Designing a minibinder for a cupin type-2 domain protein

The binder covers a surface of strands and loops on a cupin type-2 domain-containing protein from Alphaproteobacteria. Hydrophobic side chains line the strands, with several histidines and charged residues nearby. Every structure and outcome here is a computed prediction, and nothing rests on measured binding.

Target sequence: MALHHCQSGEVTHLDTIGDAATVTRALARTSSFEAIHLVVRAGHSIPAHHVSGSMTLYCISGHARLEGDVASELRAGDWLFLEPGTPHAVEAMADTSLLLTIMFDDGDERQT

Starting binder, 74 residues: NELSESRRQQIMYIAPILMVAYEIFMEQLRERLAASGGSEEEKRERFRREREEFLDMLREQFPDEFEEFRRRLQ

Predicted structure:
């Protein structure tokens, strides 16, 4: 376990959920974003939450339902994003593997 | 003293993800032990060992969120 986050330029393969050993893990955290391989078994839900930054979800395999202000379903190959502060919960309708990316709303205090 | 609102919200967002991951792991661990051979004492020791290994992995992969996750396990 010497390396638990991907390094810049390192290729990481994200498997579909079909192996009982596949678990949720952090892929990368930088000053700009955090990426998580999210694994949720059928019948489990991540409760309603929101984050101050934008986020994206990509369904690698399975079937997830988003609940909240945005009622959507994701199947393999489906992608969506949410604006900052959008309440959502994730329910796994089948064993589901997702790529979650959270963009930090940190200060790029740019001048025009 | 200074705490970024974004960092706090990120921690609060990720901690429930870790809670669900832990619940799934524990369900699977119990099933594996029930299906395995060995004495009850051997099973208890393997349970403790595998649980601690999983918690160590979460601490390594989610260092900023782990304390909030642990607080919620209480």
């Amino acid at each position: 376990m010497a390396l638990h986050h991907c390094q810049s330029g390192e290729v990481t393969h994200l498997d579909t959920i079909g192996d009982a050993a596949t678990v949720t893990r952090a892929l990368a955290r930088t000053s700009s974003f955090e990426a998580i391989h999210l694994v949720v078994r059928a019948g489990h839900s991540i409760p309603a939450h929101h984050v101050s930054g934008s986020m994206t979800l990509y369904c690698i395999s399975g079937h997830a339902r988003l609940e909240g202000d945005v009622a959507s379903e994701l199947r393999a190959g489906d992608w969506l994003f949410l604006e900052p502060g959008t309440p959502h919960a994730v329910e796994a309708m089948a064993d589901t593997s997702l790529l979650l990316t959270i963009m930090f709303d940190d200060g790029d205090e740019r001048q025009t | 003293n200074e705490l970024s609102e974004s960092r706090r919200q990120q921690i609060m967002y990720i901690a429930p993800i870790l809670m669900v991951a832990y619940e799934i792991f524990m369900e699977q661990l119990r099933e594996r032990l029930a299906a395995s051979g060995g004495s009850e004492e051997e099973k208890r020791e393997r349970f403790r060992r595998e649980r601690e290994e999983f918690l160590d992995m979460l601490r390594e992969q989610f260092p900023d969120e782990f304390e909030e996750f642990r607080r919620r396990l209480q």

The binder's first helix lies across target I36, I46 and I102 and the loop from P47 to S52. Its second helix, the following loop and the start of its third helix meet the target around V23 to R29. Each round edits the incumbent, the best binder so far, and is judged against it.

1. Does I14F reduce how well the binder holds onto the target? Prediction: Yes, the hold is reduced. Binder I14, in the first helix, rests against target I36 and I102. With phenylalanine there, no reliable bound arrangement emerges, which suggests that the ring is too large for this hydrophobic spot. The starting design remains the incumbent.

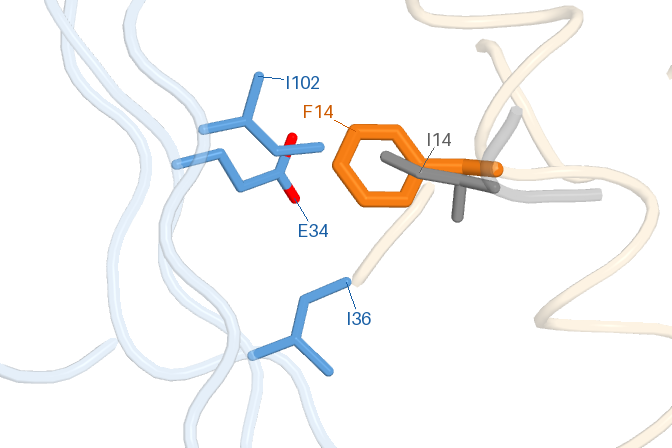
I14F beside target E34, I36 and I102, with the old side chain gray, the new one orange and target residues blue. Throughout, dashed lines are the polar contacts of just the one model drawn; the text goes by what most predictions agree on, which may be fewer bonds.

2. Would dropping E65W from the panel mean missing a better binder? Prediction: No, drop it; modelled binding declines. Binder E65, in the third helix, forms a salt bridge with target R29 while lying near the like-charged target E34. Tryptophan removes the charge and adds bulk, and the binder's placement becomes too uncertain to show which matters.

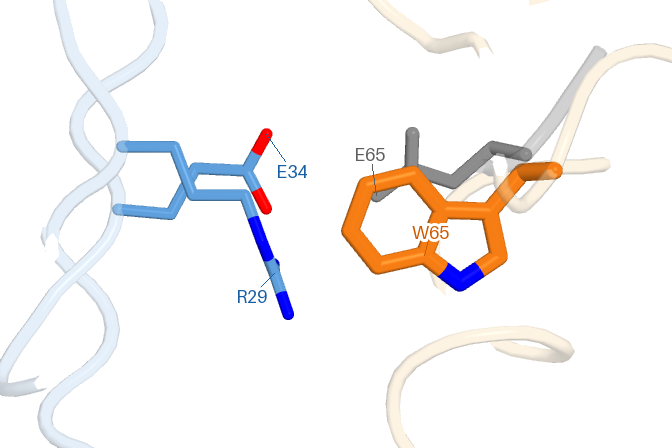
E65W with target R29 and E34.

3. Does Q10R+I24Q sacrifice binding strength? Prediction: No, computed strength improves. In the first helix, binder R10 still touches target F104 and trades a hydrogen bond to target R29, now a like-charged neighbor, for a salt bridge with target D108. Binder Q24 retains isoleucine's packing against target V40, R41 and H44, while its amide adds hydrogen bonds to the backbone of target V39 and R41. Either edit could account for the gain, and both enter the incumbent.

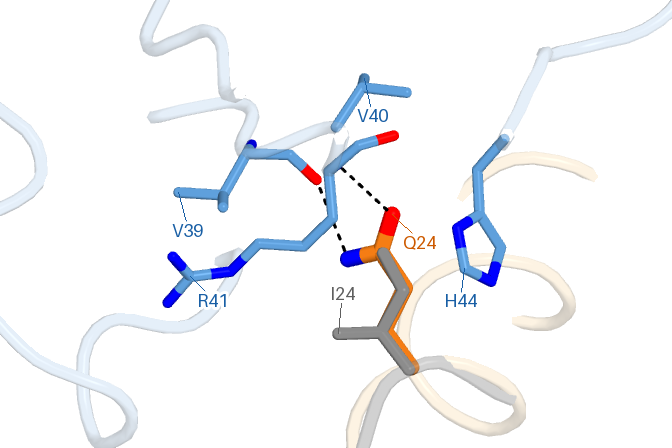
I24Q with target V39, V40, R41 and H44.

4. Does Y13E+Q61V loosen the binder's hold? Prediction: Yes, the expected hold is far weaker. Binder Y13, in the first helix, nestles among target H49, H50, V51, H88 and I102 and hydrogen-bonds to H88. Glutamate bonds to target H49 but loses H50 and H88. In the second helix, valine touches only target L3, giving up glutamine's contacts with target H5, R25 and A26. Both losses may contribute, and neither edit is kept.

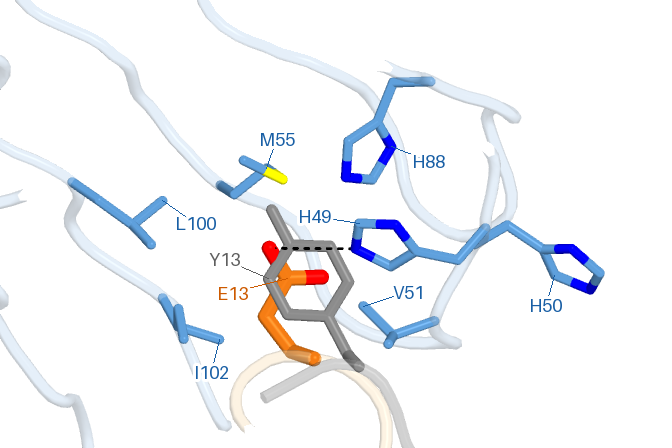
Y13E amid target H49, H50, V51, H88 and I102.

5. Would leaving out F25V+E65A mean missing a better binder? Prediction: No, it is expected to bind about the same, so the incumbent stays. Binder V25 reaches target V23, whereas phenylalanine had no lasting contact, and alanine gives up the salt bridge to target R29. That bridge may be dispensable, or the new packing may offset its loss.

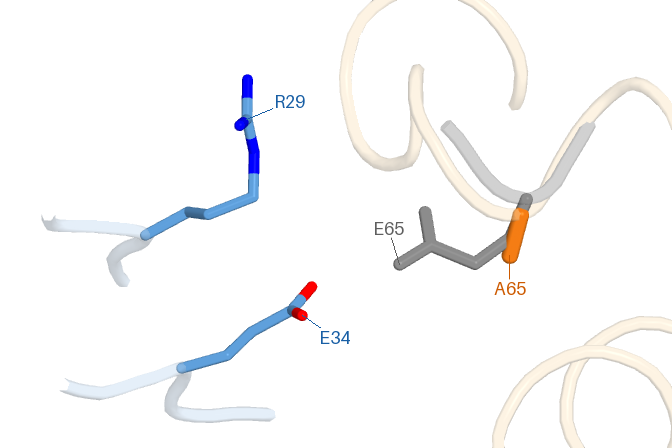
E65A with target R29 and E34.

6. Does Q24N+E27S sacrifice binding strength? Prediction: Yes, a great deal of computed strength is lost. Asparagine, one carbon shorter than glutamine, hydrogen-bonds to target H44 but loses target V40 and both bonds to the target backbone. Binder E27 only grazed target H44, and serine makes no stable contact. Shorter reach at position 24 is a plausible cause, though it is not isolated. The pair is discarded.

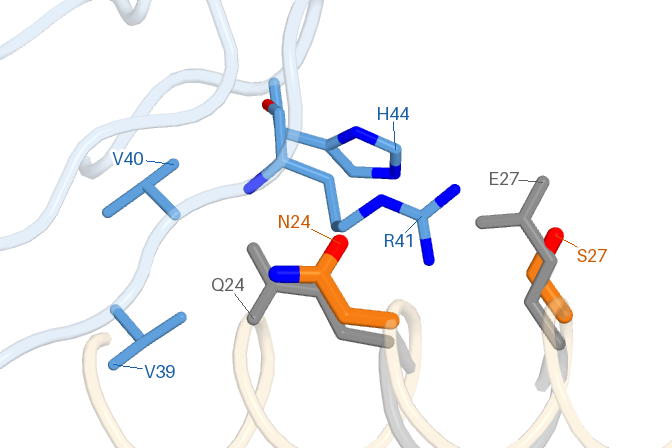
Q24N+E27S with target V39, V40, R41 and H44.

7. Does Q28A reduce the hold on the target? Prediction: No, the modelled hold is essentially unaffected. Binder Q28, in the first helix, touches target A20 and hydrogen-bonds to its backbone. Alanine does neither, so these contacts appear to contribute little. The incumbent keeps Q28.

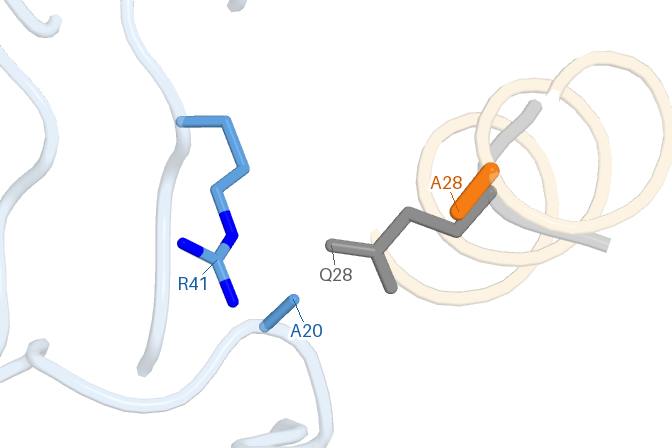
Q28A with target A20 and R41.

8. If Y13T+Q24N leaves the panel, is a better binder missed? Prediction: No, drop it; predicted binding declines steeply. Threonine touches only target V51, a fraction of what the tyrosine ring covered. Binder N24 retains the bond to the backbone of target R41 but loses target V39 and V40. Binder S6 and Q9 also lose their bonds to target S52, hinting that the shorter side chains unsettle the helix.

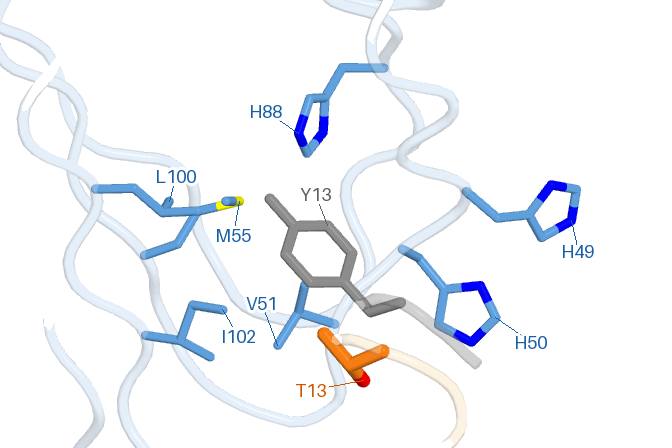
Y13T amid target H49, H50, V51, H88 and I102.

9. Does V20L+E27R cost binding strength? Prediction: Yes, computed strength falls. Binder V20, in the first helix, sits against target H44 and I46, and leucine exchanges I46 for target V40. Binder R27 finds no steady partner. Nearby, binder Q24 loses its packing against target V40 and H44, perhaps because leucine crowds it. Neither edit is carried forward.

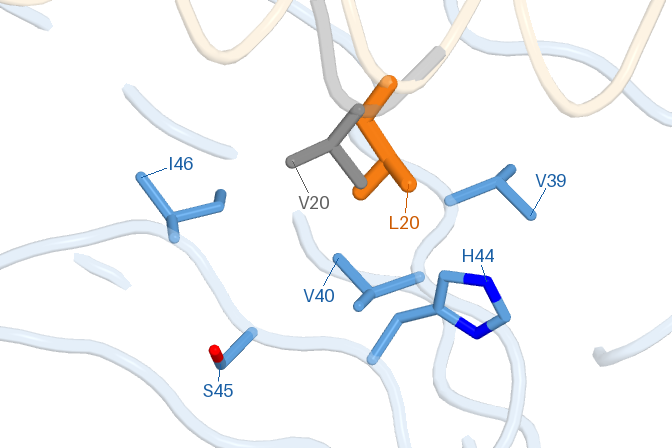
V20L with target V40, H44 and I46.

10. Does R10W+Q24L weaken the binder's grip? Prediction: Yes, the modelled grip is greatly reduced. Tryptophan cannot replace arginine's salt bridge to target D108, and leucine has no amide to offer the backbone of target V39 and R41. The complex cannot be modelled with confidence, so these explanations rest on chemistry alone. The incumbent stands.

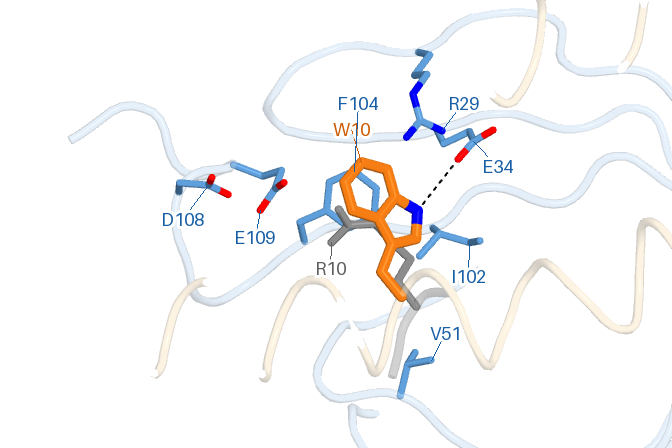
R10W with target R29, F104 and D108.

11. Would passing over V20K mean missing a better binder? Prediction: No, drop it; expected binding declines. Lysine preserves valine's contacts with target H44 and I46 and adds a hydrogen bond to the backbone of target S45. The contacts do not explain the decline, although confining a flexible, charged side chain here may carry a cost.

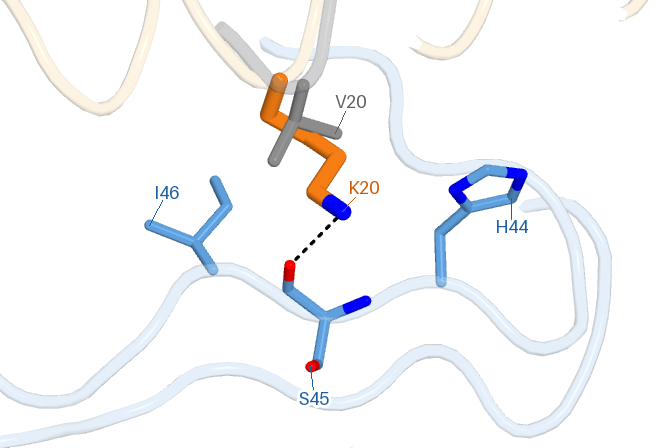
V20K with target H44, S45 and I46.

12. Does I17W+Q61M sacrifice binding strength? Prediction: Yes, modelled strength is sacrificed. Binder I17, in the first helix, touches target I46, and tryptophan also reaches target L38, V40 and V90. Methionine stays against target R25 but loses glutamine's hydrogen bond to the backbone of target A26, while binder P16 parts from target P47. These losses, or strain from the large ring, may outweigh the added packing. Both edits are set aside.

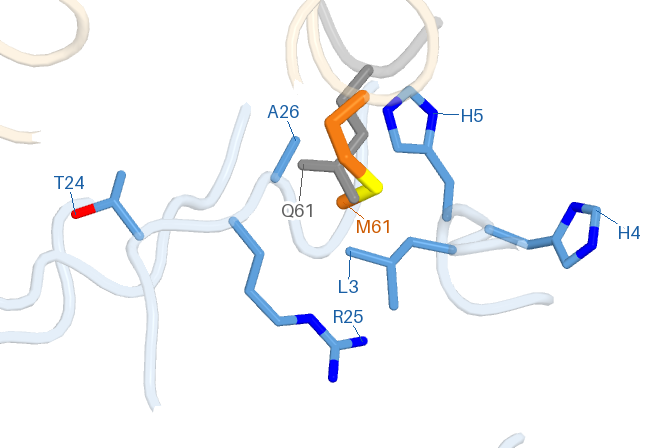
Q61M with target L3, H5, R25 and A26.

13. Does E2H+E65P reduce how well the binder holds on? Prediction: No, the computed hold is about the same. Binder H2 brushes target D106, where glutamate had no regular partner. Binder positions 64 and 65 both lose their salt bridges to target R29, and binder R10 loses its bridge to target D108. These charge pairs seem to matter little, suggesting that bulk was the trouble with E65W. The incumbent is unchanged.

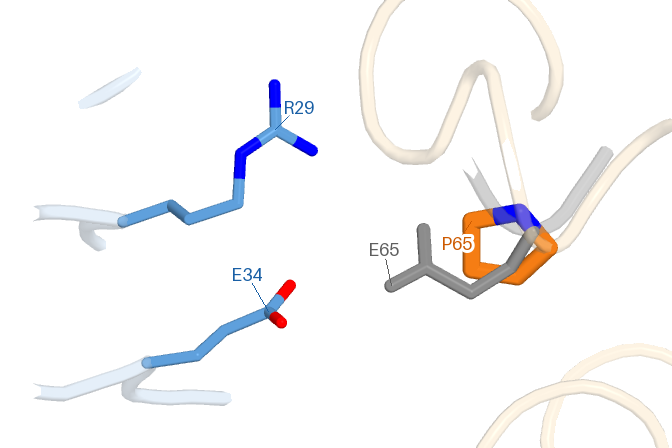
E65P with target R29 and E34.

14. Would dropping L3Y mean missing a better binder? Prediction: No, predicted binding is much the same. Binder L3, near the start of the first helix, only skims target G107, D108 and E109. Tyrosine settles against target D108, while binder V20 loses touch with target H44. Extra contact at this edge apparently offers no net benefit, and leucine stays.

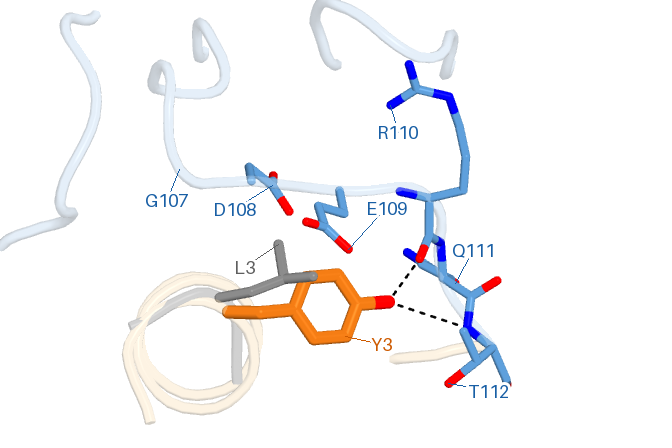
L3Y with target G107, D108 and E109.

15. Does Y13L+E27R give up binding strength? Prediction: Yes, expected strength drops. Leucine maintains contact with target H49, V51 and I102 but loses target H50 and H88, including the hydrogen bond to H88. Binder R27, like the glutamate it replaces, hardly reaches target H44. Hydrophobicity alone probably cannot stand in for tyrosine's ring and hydroxyl. The incumbent remains.

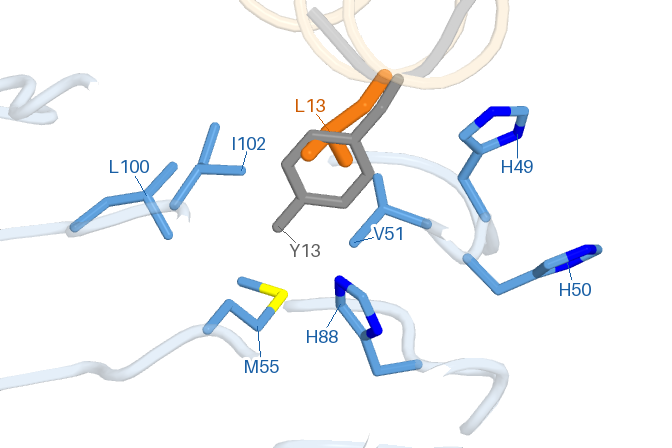
Y13L amid target H49, H50, V51, H88 and I102.

16. Does P16S loosen the hold on the target? Prediction: No, the modelled hold becomes firmer. Serine keeps proline's contact with target P47 and adds a hydrogen bond to target H49. The backbone bond to that histidine shifts from binder Y13 to M12, binder Y13 trades target H50 for I46, and binder I17 gains target L38. The new bond may help, as may removing a proline from within the first helix. P16S joins the incumbent.

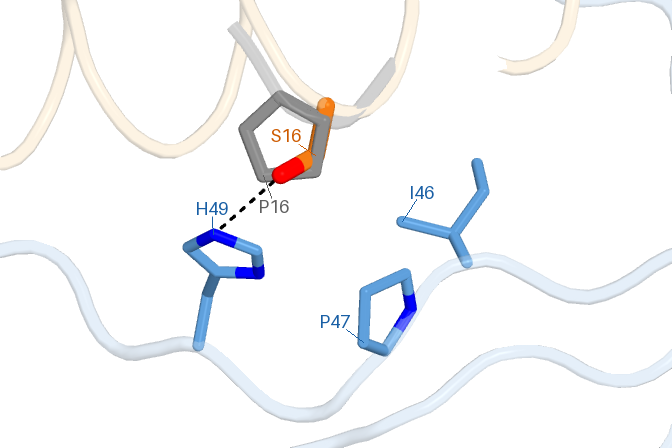
P16S with target I46, P47 and H49.

The best design overall carries Q10R+P16S+I24Q. It is predicted to bind far better than the starting design, and its interface is modelled with confidence.

Final binder: NELSESRRQRIMYIASILMVAYEQFMEQLRERLAASGGSEEEKRERFRREREEFLDMLREQFPDEFEEFRRRLQ

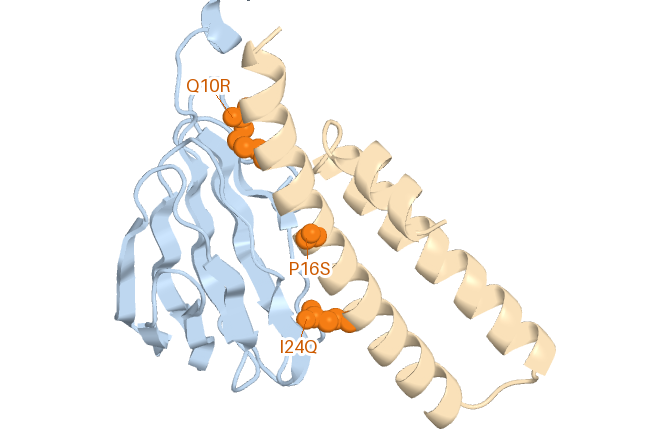
The final complex, with the target pale blue, the binder pale orange and side chains that differ from the start as orange spheres.

The predictions favor an interface carried mainly by the binder's first helix. They favor tyrosine at position 13, packed among target H49, V51 and I102 and bonded to H88; serine at 16, bonded to target H49; and glutamine at 24, long enough to reach the backbone of target V39 and R41. Moderately sized hydrophobic residues, binder I14, I17 and V20, cover the strands. Binder R10 lies against target F104, though its salt bridge is absent from the final model, and binder Q61 bonds to the backbone of target A26. The preferences at binder positions 10, 13, 17, 24 and 61 are less certain because they come from paired edits.

The predictions disfavor shortening binder residue 13 or 24, placing a bulky ring at 14 or 65, and putting lysine at 20. They are largely indifferent to the contacts at binder positions 3 and 28 and to the salt bridges with target R29. Overall, they favor snug side chains and well-placed hydrogen bonds over simply touching more of the target.